The target is a bacterial HIT domain-containing protein.

Target sequence: MSDCLFCKFVAREIVPDVVAESEHSLAFRDINPQAPTHVLVVPKRHVENAGELAKASAEELADLVLLARAAARQDGLVDGYRLVFNTGAQAGQTVFHAHLHVLGGRTMEWPPG

Starting antibody Fv, numbered sequentially along each chain: VH: QVQLVQSGAEVKKPGASVKVSCKASGYTFTDYTINWMRQAPGQGLEWMGWINPKRGDSTYADKFQGRVTFTLDTSISTAYMELSRLRSDDTAVYYCARTRSVGKKKDKEKWGQGTLVTVSS VL: DVVMTQSPLSLPVTLGQPASISCRSSQSLLIQNEYNLLHWYLQKPGQSPQLLIYLASYRAWGVPDRFSGSGSGTDFTLKISRVEAEDVGVYYCMQALQSPYTFGQGTKLEIK

The two are predicted to dock like this:
């Protein structure tokens, strides 16, 4: 909670570049973007990953994905975008608060990883 | 364009309370946390706490817990700090400050002009 | 409480010369291996403090590029590549990792 970067963002103790907010989720721009659109969508509940969020509440997981869609629409990503959860250190997770990457504004390459 | 304008200087006796106002303009008041600091004459800066205008929750430095209260009037974009049971060592300039977004290039942190509170018997 | 220690506390500098201010914290300010929650402020004579550098190394909007911040963990440095007359004032570092947020003692920069 107080040791979590994204909990500090949710509380506005540290103020991110907010794109959108819902009842259960907050969407903000990544400080170091890896695509023309790189938005992070986080649940307001502190859980470590998407699987734990799904276990805690299907509604909150749905809210998270719907806010990601809204963020993509706000950036005009009509031709596609990629949604990524990184789970665990081997997948590159460094902040253990579930977050959904919204990536777009360029051609997304295959393979996905 | 972001401005924080504080209320004027106050002279108080020990045991009294003081309430400092901080009127914000030039941005959406509820989007940013307000921090309160103070600076005793000739001394460094001391953080007192923050308040989130959207949620209304506050954090107070332990030193001030029980003596300080942060409140808001969102209809006029104004934050308030009340410090009770004043002592002579509470003499200081009190500041409000709006944090900046860490993700926006053209954002600024803004501090109010400061409010001198003098506590003397 | 996290103790912030600045050095030097007094810094006379010749106009046009570089300046360097050190800030040490009693514990690491690196949150989750992502960012150092360390900020630098300048308080010019008779003015409110103004933010110069946030998150140890990011220059605030409108701050000249002669100001730079570096460091990680417990040791941080603010550098001014060429001191100008308008840089006179007291410089503070501040940690925002944990409550209470704490400032260094200040470094008074003067033109000699």
């Amino acid at each position: 909670m107080s040791d979590c970067l994204f909990c500090k963002f949710v509380a506005r103790e540290i103020v991110p570049d907010v794109v959108a907010e819902s009842e259960h989720s907050l969407a903000f721009r990544d400080i170091n973007p890896q695509a023309p659109t790189h938005v992070l969508v986080v649940p307001k509940r502190h859980v470590e990953n998407a699987g734990e969020l799904a276990k805690a509440s299907a509604e909150e997981l749905a809210d998270l994905v719907l806010l990601a869609r809204a963020a993509a629409r706000q950036d005009g990503l009509v031709d596609g975008y990629r949604l990524v959860f990184n789970t665990g250190a081997q997948a590159g997770q460094t902040v253990f608060h579930a977050h959904l990457h919204v990536l777009g504004g360029r051609t997304m390459e295959w393979p996905p990883g | 364009q972001v401005q924080l304008v504080q209320s004027g200087a106050e002279v108080k006796k020990p045991g009294a309370s003081v309430k400092v106002s901080c009127k914000a303009s030039g941005y959406t008041f509820t989007d940013y946390t307000i921090n309160w600091m103070r600076q005793a004459p000739g001394q460094g800066l001391e953080w007192m706490g923050w308040i989130n205008p959207k949620r209304g929750d506050s954090t107070y430095a332990d030193k001030f817990q029980g003596r300080v209260t942060f409140t808001l009037d969102t209809s006029i974009s104004t934050a308030y700090m009340e410090l009770s049971r004043l002592r002579s060592d509470d003499t200081a300039v009190y500041y409000c400050a709006r944090t900046r977004s860490v993700g926006k290039k053209k954002d600024k942190e803004k501090w109010g002009q400061g409010t001198l509170v003098t506590v003397s018997s | 409480d996290v103790v912030m220690t600045q050095s030097p506390l007094s810094l006379p500098v010749t106009l046009g010369q570089p300046a360097s201010i050190s800030c040490r914290s009693s514990q690491s300010l690196l949150i989750q291996n992502e960012y150092n929650l360390l900020h630098w402020y300048l308080q010019k004579p008779g003015q409110s403090p103004q933010l110069l550098i946030y998150l140890a190394s990011y220059r605030a909007w409108g701050v000249p590029d002669r100001f730079s911040g570096s460091g990680s963990g417990t040791d941080f440095t603010l550098k001014i590549s060429r001191v100008e007359a308008e840089d006179v004032g007291v410089y503070y570092c501040m940690q925002a990792l944990q409550s209470p947020y704490t400032f260094g003692q200040g470094t008074k920069l003067e033109i000699k």

All structures and outcomes here are computed, not measured, and real binding may differ.

## Design 1

Q: Light-chain Tyr58 rests against target Ile31. Suppose someone puts phenylalanine in its place. Would that upgrade predicted binding?

A: No, more of a wash, and the starting design remains the incumbent. Phe58 makes no steady contact, suggesting that the tyrosine contributes little here.

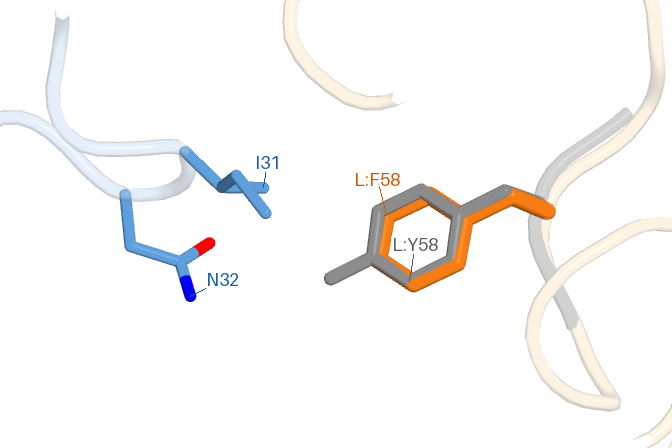
Phenylalanine (orange) in place of light-chain Tyr58 (gray), with target Ile31 and Asn32 (blue). Each close-up shows one of several predicted models, with close polar atoms joined by dashes; the description keeps to bonds found in a majority of the models.

## Design 2

Q: Heavy-chain Val102 touches target Ile14 and Ile31 and shares a backbone hydrogen bond with Val15. Light-chain Glu34 touches target Leu5 and Val95 and hydrogen-bonds to Thr94. Do isoleucine in place of Val102 and arginine in place of Glu34 improve or spoil predicted binding?

A: They improve it, making this the incumbent. Ile102 keeps valine's contacts and adds target Phe9. Arg34 touches only target Leu5, and light-chain Tyr35 loses its hydrogen bond to target Asn32. Isoleucine's extra carbon may fill the hydrophobic patch better, though neither change is tested alone.

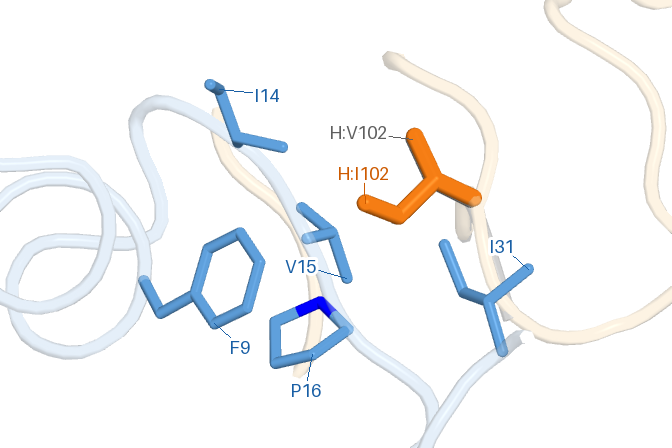
Isoleucine in place of heavy-chain Val102, with target Phe9, Ile14 and Ile31.

## Design 3

Q: Heavy-chain Ile102 nestles against target Phe9, Ile14 and Ile31. True or false: tyrosine in its place changes predicted binding very little.

A: False; it deteriorates sharply. Tyr102 keeps the backbone bond and target Ile14 but loses Phe9 and Ile31. This patch probably suits a branched aliphatic group better than a long, polar-tipped ring.

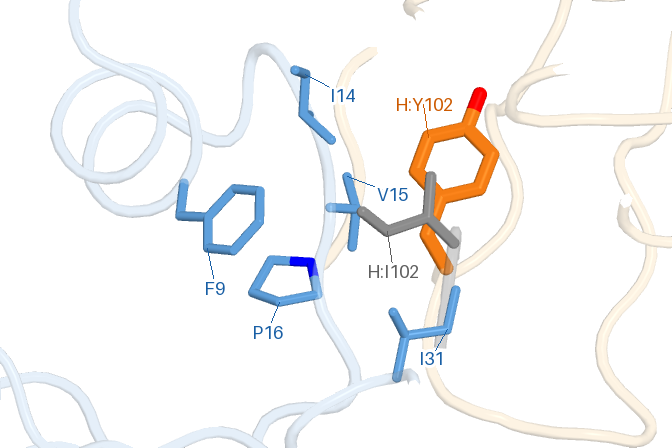
Tyrosine in place of heavy-chain Ile102, with target Phe9, Ile14 and Ile31.

## Design 4

Q: Heavy-chain Ser101 hydrogen-bonds to the target backbone at Val15 and Pro16. Light-chain Ile31 touches target Asp3, Cys4, Leu5 and Lys8. Would methionine in place of Ser101 and proline in place of that isoleucine be an upgrade?

A: No, a predicted downgrade, despite new hydrogen bonds elsewhere. Met101 lies along target Val15 to Asp17 without serine's bonds, Pro31 reaches only target Asp3, and heavy-chain Ile102 loses target Phe9. Either change could be responsible.

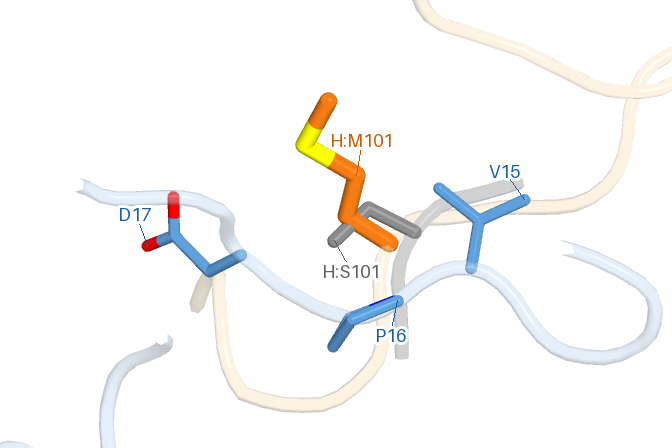
Methionine in place of heavy-chain Ser101, with target Val15, Pro16 and Asp17.

## Design 5

Q: Heavy-chain Ser101 bonds to the target backbone, while light-chain Tyr58 grazes target Ile31 and Asn32. Do leucine in place of Ser101 and phenylalanine in place of Tyr58 help or hurt predicted binding?

A: Seemingly neither, so the incumbent stays. Leu101 meets target Val15, and Phe58 target Ile31. Several polar contacts vanish, perhaps offset by this packing and a new backbone bond between heavy-chain Ile102 and target Asp17.

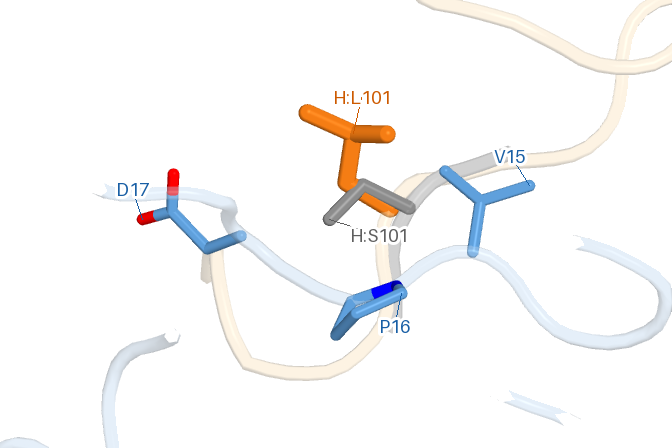
Leucine in place of heavy-chain Ser101, with target Val15, Pro16 and Asp17.

## Design 6

Q: Light-chain Ile31 covers target Asp3 to Leu5 and Lys8; light-chain Tyr58 skims target Ile31 and Asn32. True or false: asparagine and phenylalanine in their respective places hardly alter predicted binding.

A: False; it deteriorates. Asn31 trades its packing for a hydrogen bond to target Asp3's backbone, while Phe58 touches target Ile31. Since Phe58 looks neutral in earlier designs, losing isoleucine is the likelier cause.

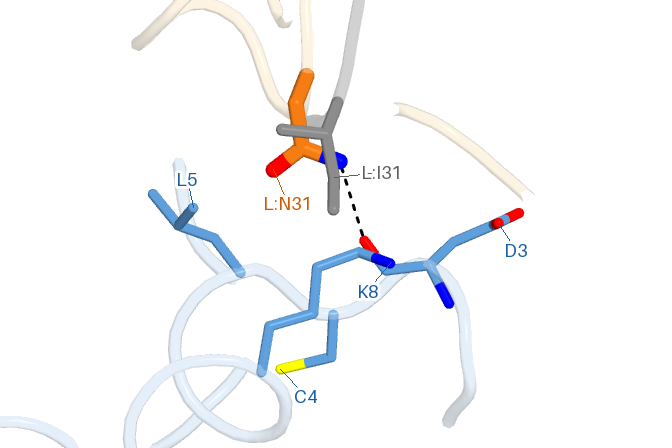
Asparagine in place of light-chain Ile31, with target Asp3, Cys4, Leu5 and Lys8.

## Design 7

Q: Heavy-chain Gly103 only brushes target Val15, Asp17 and Ile31. Suppose tyrosine takes its place. Is that an upgrade?

A: No, a large predicted downgrade. Tyr103 presses against target Asp17 and Ile31, so the contacts don't explain it. The loop may need glycine's small size or backbone freedom.

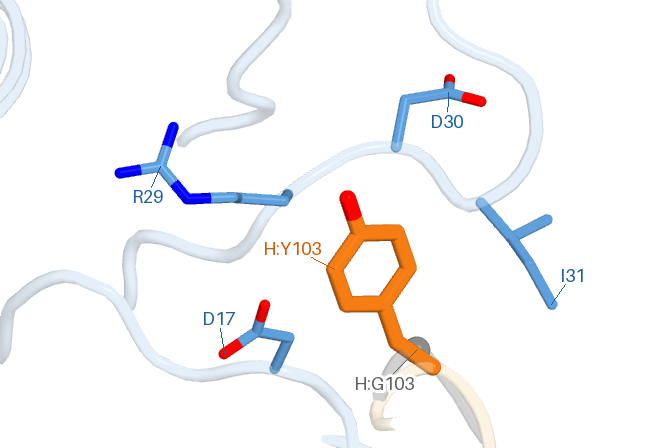
Tyrosine in place of heavy-chain Gly103, with target Asp17, Arg29, Asp30 and Ile31.

## Design 8

Q: Heavy-chain Asp31 grazes target Arg12 and Val15; light-chain Leu37 leans on target Lys8 and Ile14. Do asparagine in place of Asp31 and threonine in place of Leu37 improve or spoil predicted binding?

A: They tend to spoil it. Asn31 stays peripheral, while Thr37 loses target Lys8 and scarcely reaches Ile14. The shorter, more polar threonine is the likelier culprit.

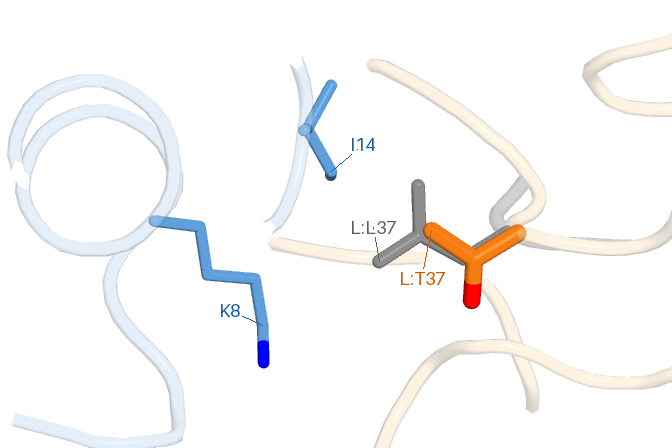
Threonine in place of light-chain Leu37, with target Lys8 and Ile14.

## Design 9

Q: Heavy-chain Lys104 touches target Asp17; light-chain Ile31 covers the patch around target Leu5. True or false: histidine and phenylalanine in their respective places change predicted binding very little.

A: False; it falls steeply. Both keep their partners, but light-chain Gln32 loses target Val95 and shifts its hydrogen bond from target Leu5 to Asp3. Heavy-chain Ser101 also loses its bond to target Val15. The rings may displace their neighbours.

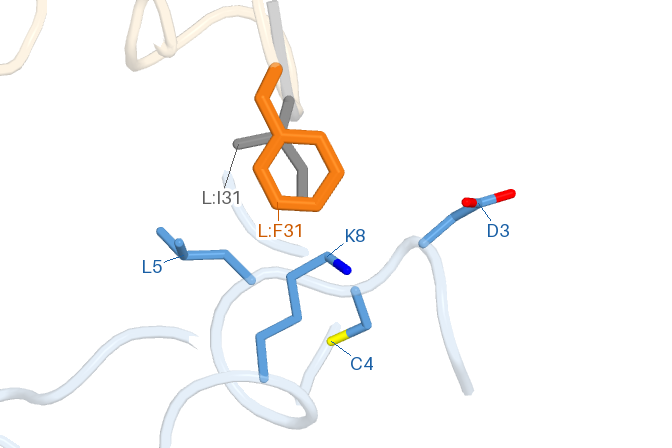
Phenylalanine in place of light-chain Ile31, with target Asp3, Cys4, Leu5 and Lys8.

## Design 10

Q: Light-chain Gln32 touches target Cys4 and Val95 and hydrogen-bonds to Leu5's backbone. Light-chain Tyr101 touches and hydrogen-bonds to target Glu13. Would arginine in place of Gln32 and histidine in place of Tyr101 be an upgrade?

A: No, a large predicted downgrade. Arg32 retains only target Val95, and His101 has no stable contact. Both lost hydrogen bonds may matter.

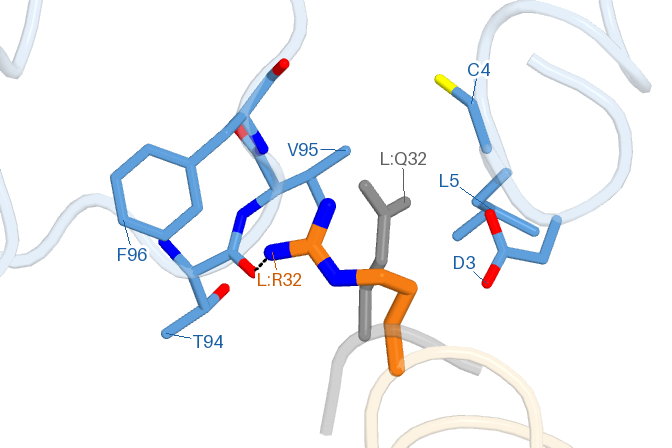
Arginine in place of light-chain Gln32, with target Cys4, Leu5 and Val95.

## Design 11

Q: Light-chain Gln32 bonds to target Leu5 beside Cys4 and Val95. Does isoleucine in its place improve or spoil predicted binding?

A: It spoils it badly. Ile32 touches target Leu5 and Val95, but its side chain cannot hydrogen-bond. Light-chain Ile31 and Arg34 lose target Lys8 and Leu5, respectively, suggesting that glutamine anchors this loop.

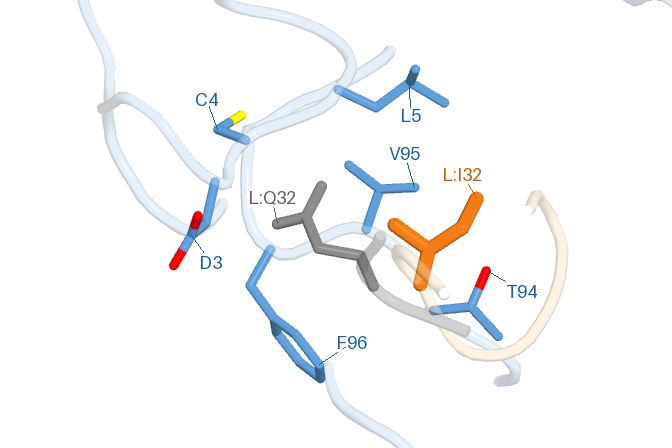
Isoleucine in place of light-chain Gln32, with target Cys4, Leu5 and Val95.

## Design 12

Q: Light-chain Ile31 covers target Asp3 to Leu5 and Lys8; light-chain Tyr35 bridges target Leu5 and Ile31. True or false: phenylalanine and glutamate in their respective places make little difference.

A: False; predicted binding deteriorates greatly. The antibody cannot be placed reliably, so its contacts are unknown. A charge between hydrophobic residues is plausibly costly, as is phenylalanine's bulk.

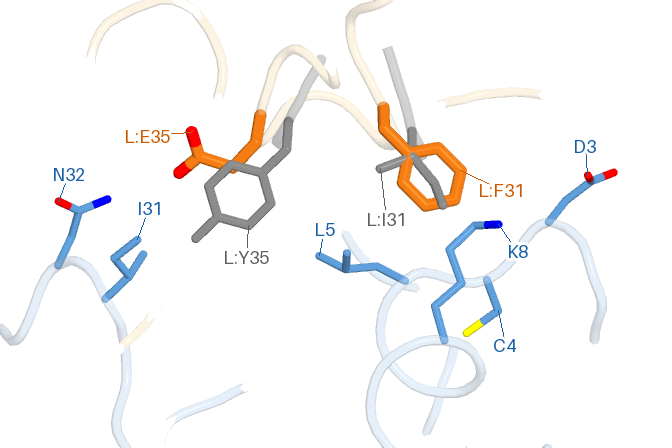
Phenylalanine and glutamate in place of light-chain Ile31 and Tyr35, with target Leu5, Lys8 and Ile31.

## Design 13

Q: Heavy-chain Thr33 touches target Arg12 and hydrogen-bonds to its backbone; heavy-chain Gly103 skims target Val15, Asp17 and Ile31. Would lysine in place of Thr33 and arginine in place of Gly103 be an upgrade?

A: No, a large predicted downgrade, with no trustworthy arrangement to inspect. Long, charged side chains may not fit where these small ones sit.

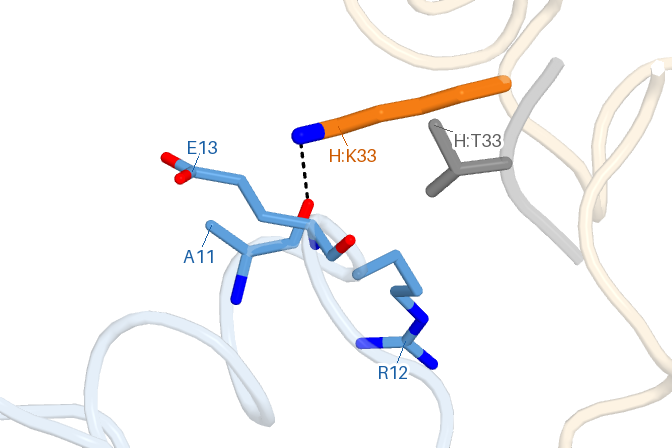
Lysine in place of heavy-chain Thr33, with target Ala11, Arg12 and Glu13.

## Design 14

Q: Heavy-chain Asn52 hydrogen-bonds to target Ala11's backbone. Does tyrosine in its place improve or spoil predicted binding?

A: It improves it, giving a new incumbent. Tyr52 lies against target Arg12, and heavy-chain Arg55 takes over the Ala11 bond. Aromatic rings pair well with arginine, which may outweigh losses such as heavy-chain Lys54's salt bridge to target Glu21.

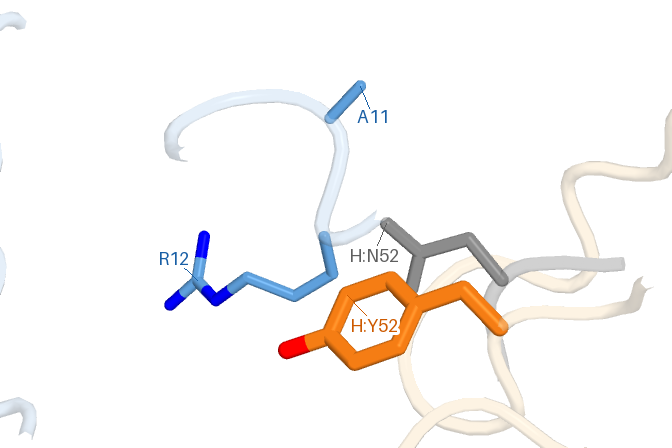
Tyrosine in place of heavy-chain Asn52, with target Ala11 and Arg12.

## Design 15

Q: Heavy-chain Arg100 scarcely reaches target Val15, and light-chain Leu55 grazes target Ile31. True or false: alanine in place of Arg100 and phenylalanine in place of Leu55 change little.

A: False; predicted binding improves, and both join the incumbent. Ala100 stays marginal, while Phe55 settles against target Ile14 and Ile31. Fuller hydrophobic coverage probably helps, though removing arginine could contribute.

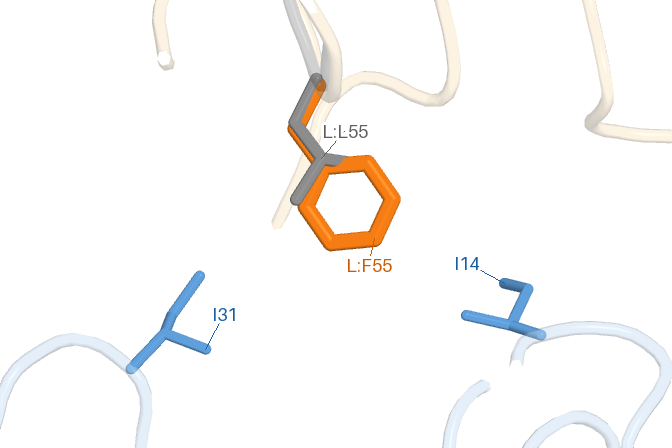
Phenylalanine in place of light-chain Leu55, with target Ile14 and Ile31.

## Design 16

Q: Heavy-chain Gly103 brushes target Ile31; light-chain Ile31 touches target Asp3, Leu5 and Lys8. Suppose valine and glutamine take their respective places. Is that an upgrade?

A: No, a large predicted downgrade, and the complex is too uncertain to read. Crowding at glycine's position or lost hydrophobic packing could explain it.

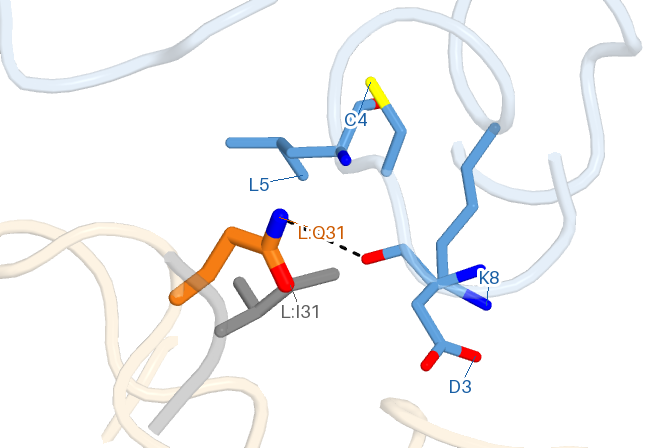
Glutamine in place of light-chain Ile31, with target Asp3, Leu5 and Lys8.

## The final design

Design 15 is the overall best, predicted to bind far better than the start. It carries heavy-chain Tyr52, Ala100 and Ile102 with light-chain Arg34 and Phe55. Arg34 now forms a salt bridge with target Asp30.

Final sequence: VH: QVQLVQSGAEVKKPGASVKVSCKASGYTFTDYTINWMRQAPGQGLEWMGWIYPKRGDSTYADKFQGRVTFTLDTSISTAYMELSRLRSDDTAVYYCARTASIGKKKDKEKWGQGTLVTVSS VL: DVVMTQSPLSLPVTLGQPASISCRSSQSLLIQNRYNLLHWYLQKPGQSPQLLIYFASYRAWGVPDRFSGSGSGTDFTLKISRVEAEDVGVYYCMQALQSPYTFGQGTKLEIK

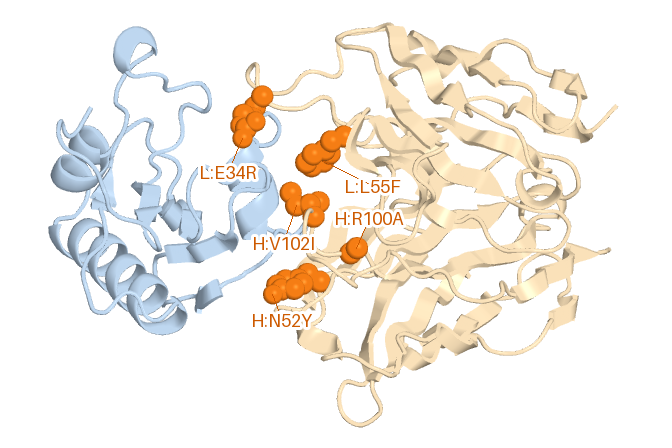
The final complex, with the target pale blue, the antibody pale orange and changed side chains as orange spheres.

## What this target wants

The predictions favor well-fitted hydrophobic groups around target Phe9, Ile14 and Ile31: branched heavy-chain Ile102, backed by light-chain Leu37 and aromatic Tyr35 and Phe55. They also favor a ring at heavy-chain 52 against target Arg12, and light-chain Gln32 hydrogen-bonding to target Leu5's backbone.

Paired changes suggest keeping aliphatic light-chain Ile31 against target Leu5 and Lys8, plus the hydrogen bonds from heavy-chain Thr33 to target Arg12 and light-chain Tyr101 to target Glu13. Light-chain 58 tolerates losing its hydroxyl.

The predictions disfavor tyrosine at heavy-chain 102, added bulk at heavy-chain Gly103 and, less certainly, polar replacements at light-chain 31, 35 and 37.